The target is a phosphohistidine phosphatase from Dyadobacter, or possibly one domain of it. The site is a largely helical surface where tyrosines and other nonpolar side chains lie between charged patches.

Target sequence: MKKTLILVRHATAEDQTFRTRDFDRNLNNKGLAEAELMGKWLADSNVRPDIFISSPASRAFKTAEIFAKQLGVNVASINSRADIYDGGPRAYLTSVNAVSEDFSTLILFGHNPDITYFAEYLSGSNIGSMKKSGIAFIEFKEQKWEEISAKTGDLILYKTPKQVGGIE

The starting design, a 77-residue minibinder: MSESNRELLRRLRDPRGFSEYLSEVDARIRRRLAGSGLSEHGRRLAARELWLKIFDELYPVMKQRRRDDDDDDDDDQ

The binder's second and third helices make most of the contact. In the middle, its F18, L22, W51, F55 and M62 rest against the target's Y117 and Y121. To one side, its H41 and R44 meet the target's E147. To the other, its R66 pairs with the target's D86 and D114, and an aspartate-rich tail trails beyond. All structures and outcomes here are computed predictions, not measurements.

The first step is R44I, in the binder's third helix, and it is predicted to bind far worse than the start. The arginine forms a salt bridge with the target's E147 and a hydrogen bond to the backbone of E142. Isoleucine still lies against E147 but can make neither bond, and the binder's neighboring L45 loses its contact with E147 too. This acidic edge seems to need more than nonpolar bulk.

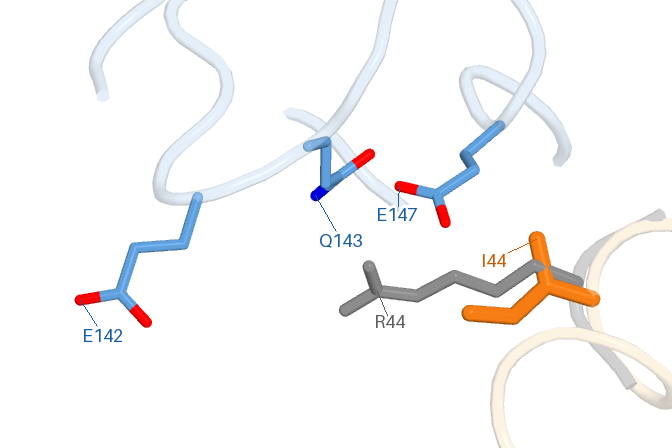
R44I near the target's E142, Q143 and E147, with the old side chain in gray, the new one in orange and target residues in blue. These views use one predicted model apiece and draw its polar contacts as dashes; some don't hold up in repeat predictions, and the text doesn't count them.

With R16Q/R48Y, predicted binding is far worse. The binder's R16 only grazes the target's N126, while R48 lies against N97 and hydrogen-bonds to the backbone of E146. The edited binder cannot be placed reliably, so its new contacts are unknown. Losing the better-connected R48 is the likelier cause, but the edits are not tested separately.

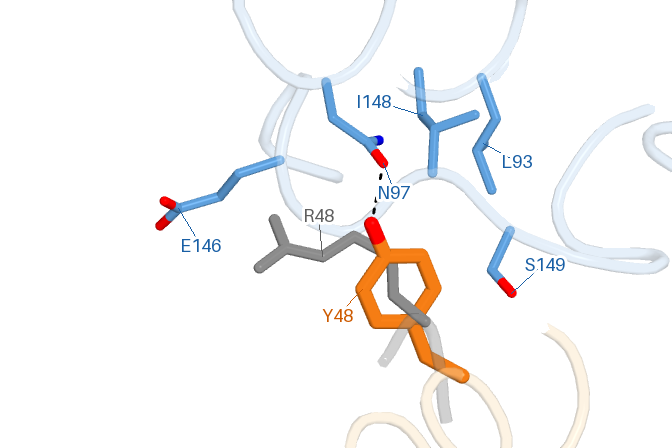
R48Y beside the target's L93, N97, E146, I148 and S149.

P15L/W51F is also predicted to bind far worse, again with no trustworthy placement. The binder's W51 sits against the target's Y121 and A150, a space that the smaller phenylalanine might underfill. P15 hardly reaches the target's N126, but replacing a loop proline could loosen the binder's own structure. Either edit may be responsible.

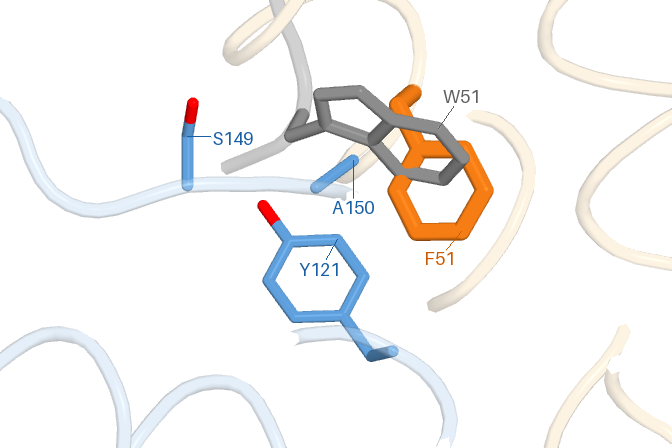
W51F with the target's Y121, S149 and A150.

Next comes Y59E, which is predicted to bind better and becomes the working design. The binder's tyrosine hydrogen-bonds to the backbone of the target's D86 and leans on G87, whereas glutamate only brushes them. Elsewhere, the binder's R66 moves its backbone hydrogen bond from the target's Y85 to D86, R65 settles against Y117, and R44 reaches Q143. An acid beside D86 is not an obvious fit, so the benefit may come from removing the ring and letting nearby side chains rearrange.

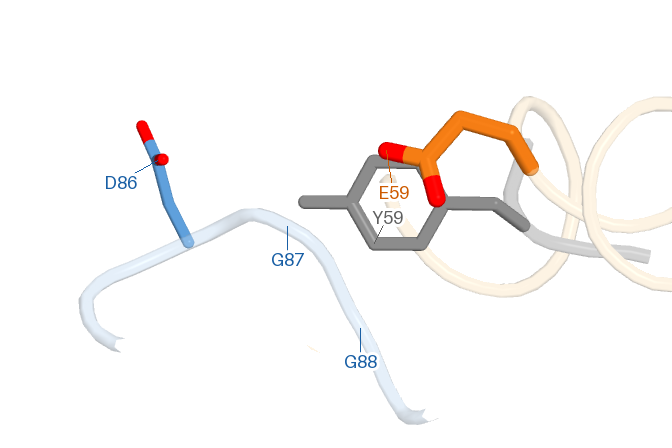
Y59E next to the target's D86, G87 and G88.

F55D/D73W is predicted to bind far worse than the working design. The binder's F55 nestles among the target's P89, R90, L93 and Y121. Aspartate keeps only Y121, to which it hydrogen-bonds, and the binder's L52 and D56 lose packing on L93 and R90, respectively. In the tail, D73 has only a faint contact and tryptophan finds no lasting one. Putting a charge in the nonpolar center probably does the damage, though the paired edit leaves that unproven.

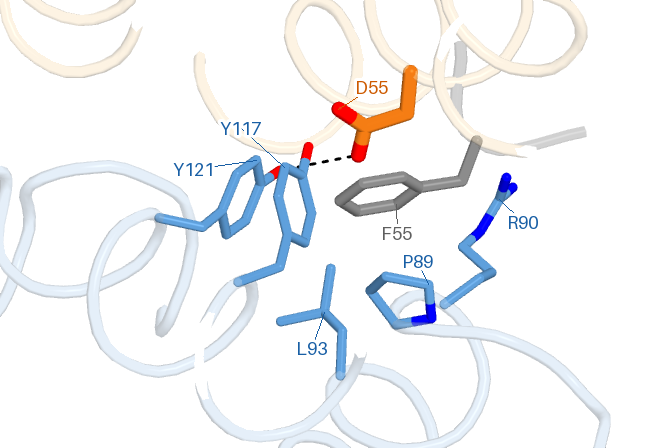
F55D among the target's P89, R90, L93, Y117 and Y121.

S19A, in the second helix, leaves predicted binding about the same. Serine just skims the target's E120 and N126, and alanine has no consistent contact. The hydroxyl appears to add little, and the working design keeps its serine.

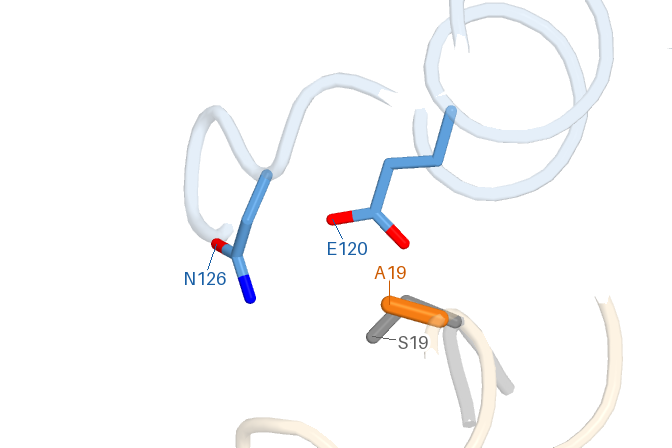
S19A near the target's E120 and N126.

D72N makes no real difference to the prediction and is set aside. This tail aspartate forms salt bridges with the target's R9 and R25, plus backbone hydrogen bonds with R9 and K132. Neutral asparagine retains only a glancing contact with K132. Such bonds look valuable, but in an exposed and probably mobile tail they may be fleeting.

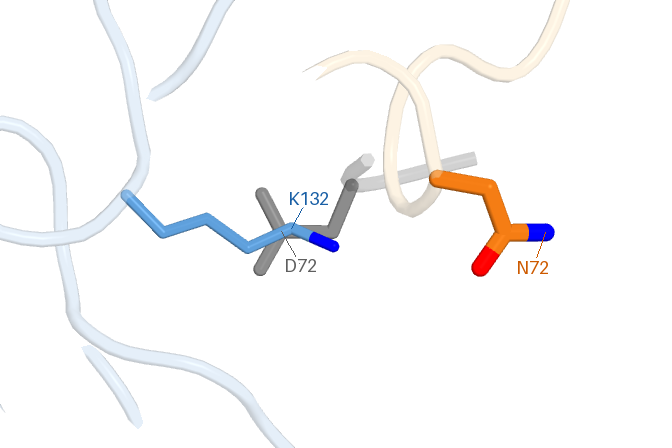
D72N and the target's K132, with the old binder laid onto the new pose.

L22V is predicted to bind better and joins Y59E in the working design. Leucine contacts the target's Y121 and K151, while the shorter valine keeps just Y121. Nearby, the binder's D26 gains contact with the target's A150, as R30 gives up a hydrogen bond to that residue's backbone. A smaller nonpolar side chain may let the second helix sit more comfortably, although the contacts alone do not settle why.

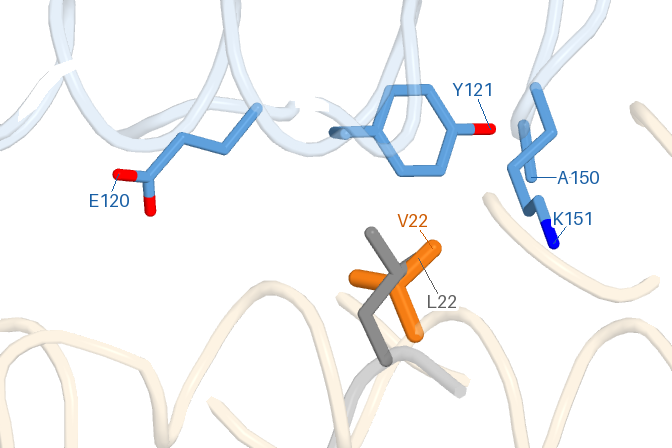
L22V with the target's E120, Y121, A150 and K151.

For D71I, the prediction is essentially unchanged, and the edit is not kept. The aspartate's salt bridges to the target's R9 and R25 disappear, isoleucine finds no regular partner, and the binder's R66 picks up contact with D86. As with D72, this tail charge seems dispensable on its own.

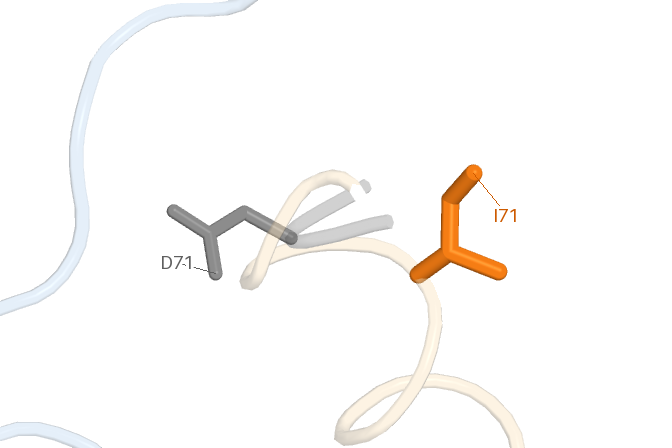
D71I, with the old binder laid onto the new pose and no target residue close enough to draw.

D56N is predicted to bind about as well as the working design, which stays as it is. The binder's aspartate lies against the target's R90 and forms a salt bridge with it. Asparagine stays alongside and makes a hydrogen bond instead, suggesting that a neutral polar partner is enough here.

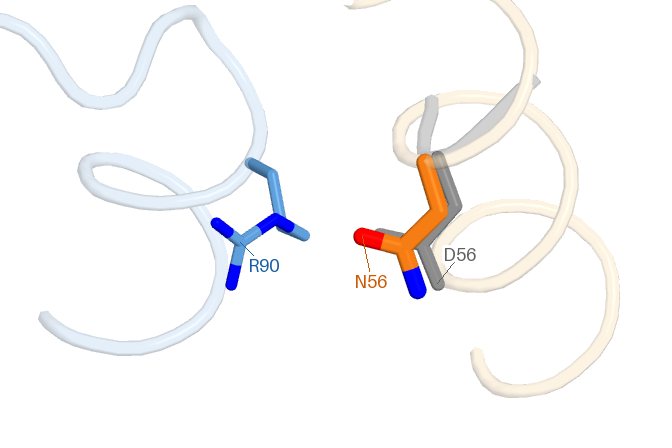
D56N beside the target's R90.

One helical turn away, L52E is predicted to bind worse. Leucine rests against the target's R90, and glutamate replaces that packing with a salt bridge and a backbone hydrogen bond. Farther off, the binder's R65 loses contact with the target's Y117, while D69 gains a salt bridge to R59. Position 52 borders the target's L93, so the cost of taking a charge out of water may outweigh the pairing with R90.

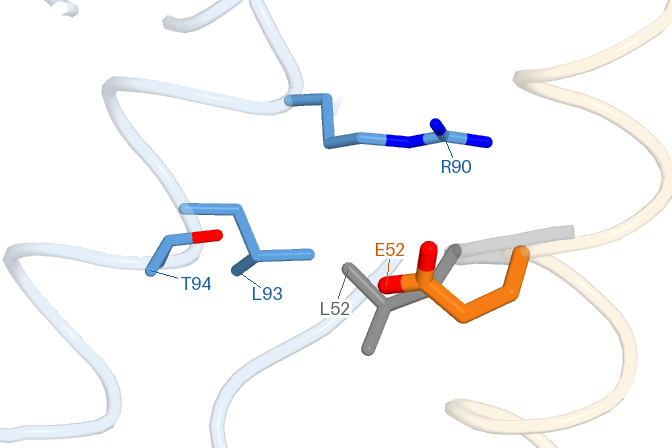
L52E with the target's R90, L93 and T94.

At the same position, L52V has little effect on predicted binding and is not carried forward. Valine only just reaches the target's R90 and L93, and the binder's R44 slips off Q143. Since reduced packing is tolerated, the trouble with glutamate is more likely its charge than the loss of leucine's bulk.

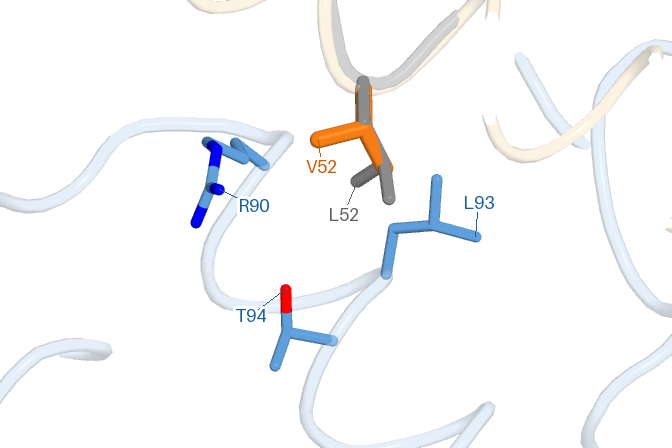
L52V with the target's R90, L93 and T94.

D26H comes out about level in predicted binding, so aspartate stays. It contacts the target's A150 and K151, whereas histidine keeps only K151, and the binder's R44 again loses Q143. Despite the neighboring lysine, this position does not appear to require a negative charge.

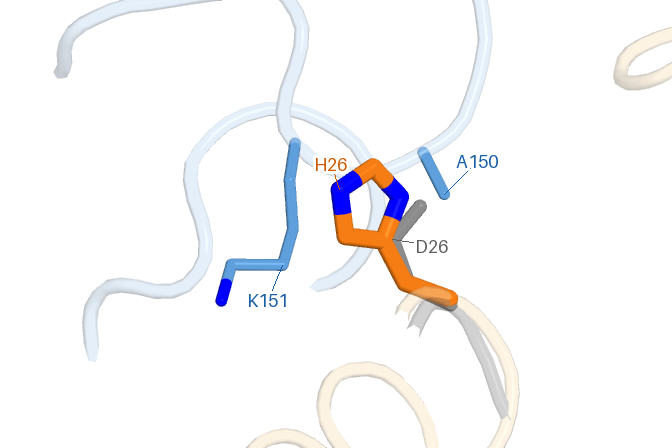
D26H near the target's A150 and K151.

With F18Y, the design is predicted to bind neither better nor worse, and phenylalanine is retained. Both rings lie against the target's Y117 and Y121, and the added hydroxyl gains no hydrogen bond to the target. The binder's R44 loses Q143 here as well. The shared ring presumably does the work.

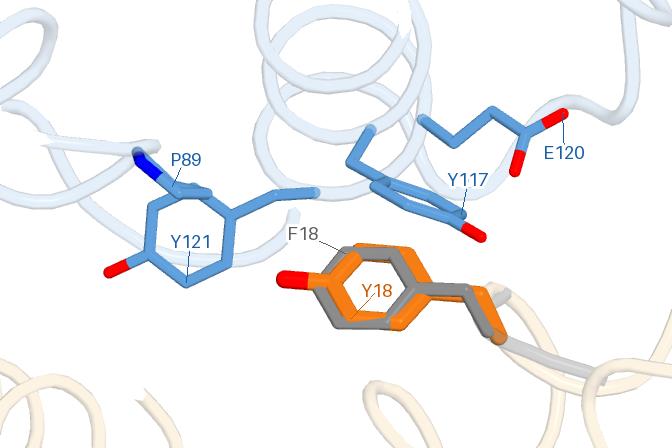
F18Y among the target's P89, Y117, E120 and Y121.

S19V/H41R is predicted to bind better, and both edits enter the working design. Where serine only skims the surface, valine packs against the target's E120, G124 and N126, and the binder's V22 gains contact with K151. At position 41, histidine's hydrogen bond to the target's E147 gives way to arginine's salt bridges with E146 and E147, despite the like charge of K144 nearby. Valine may fill a gap that alanine cannot, and arginine suits the acidic patch, but their separate contributions are unknown.

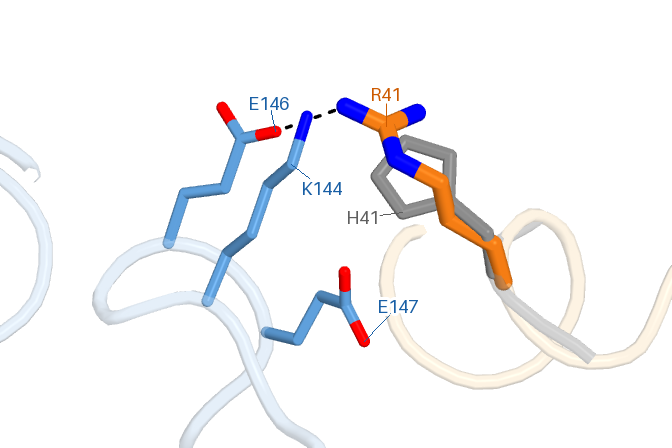
H41R beside the target's K144, E146 and E147.

D69W barely moves predicted binding and is left out. Aspartate touches the target's P113, and tryptophan extends that contact to N112. Along the tail, the binder's D74 gains a salt bridge to the target's R9, while D72 comes close to the like-charged D15. Extra surface contact in this loop seems to buy little.

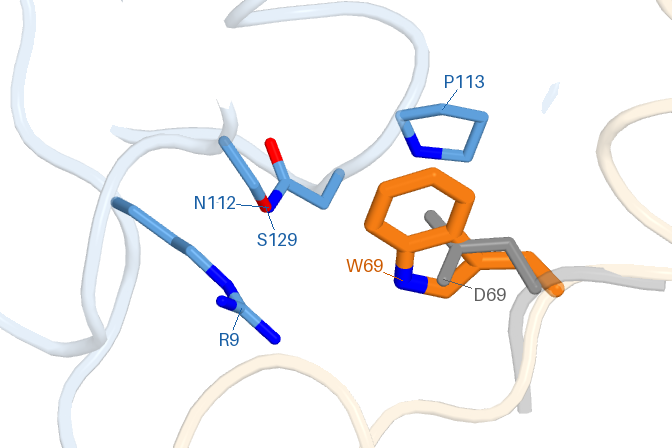
D69W with the target's R9, N112, P113 and S129.

R65E/R66K is predicted to bind worse, so both arginines stay. The binder's R65 lies against the target's Y117 and hydrogen-bonds to it, while glutamate holds no stable contact. R66 forms a salt bridge with the target's D114 and a hydrogen bond to the backbone of D86, but lysine keeps only the packing on P113. The binder's V22 also loses K151. Arginine's broad, flat end may bridge partners that lysine cannot, though the charge reversal at 65 could equally explain the result.

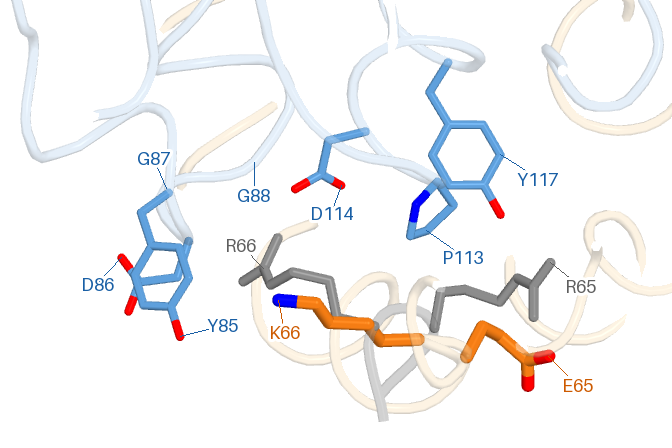
R65E/R66K with the target's Y85, D86, G87, G88, P113, D114 and Y117.

The best design overall carries S19V/L22V/H41R/Y59E. It is predicted to bind far better than the start, with a confidently modelled interface.

Final sequence: MSESNRELLRRLRDPRGFVEYVSEVDARIRRRLAGSGLSERGRRLAARELWLKIFDELEPVMKQRRRDDDDDDDDDQ

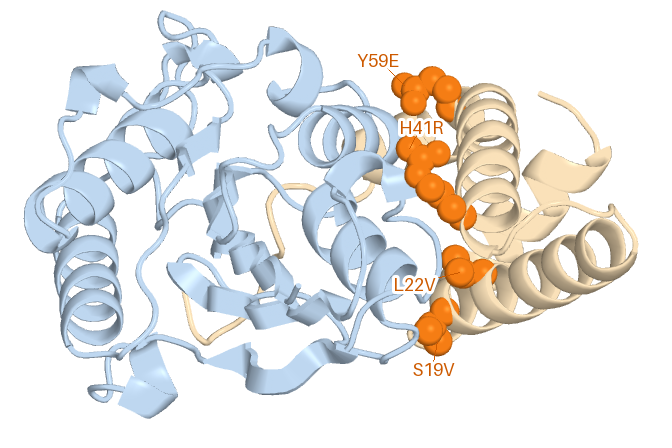
The final complex, with the target in pale blue, the binder in pale orange and side chains that differ from the start as orange spheres.

For this target, the predictions favor a nonpolar center with arginines on either side. The binder's F18, W51, F55 and M62 cover the target's P89, L93, Y117 and Y121, with either phenylalanine or tyrosine accepted at 18. Compact valines suit 19 and 22, and leucine or valine fits at 52. On one flank, the binder's R41, R44 and R48 engage the region around the target's E146 and E147. On the other, its R65 and R66 hold the target's Y117, D86 and D114. Evidence is most direct for arginine at 44, valine at 22 and glutamate over tyrosine at 59, since many other positions change only in pairs.

The predictions argue against a nonpolar replacement for the binder's R44 and against an acid at 52, even one that gains a salt bridge. Less certainly, they discourage an acid at 55, a smaller ring at 51 and replacing the arginines at 48, 65 and 66. Positions 26 and 56 tolerate the polar swaps tried, and single edits in the acidic tail do little for predicted binding.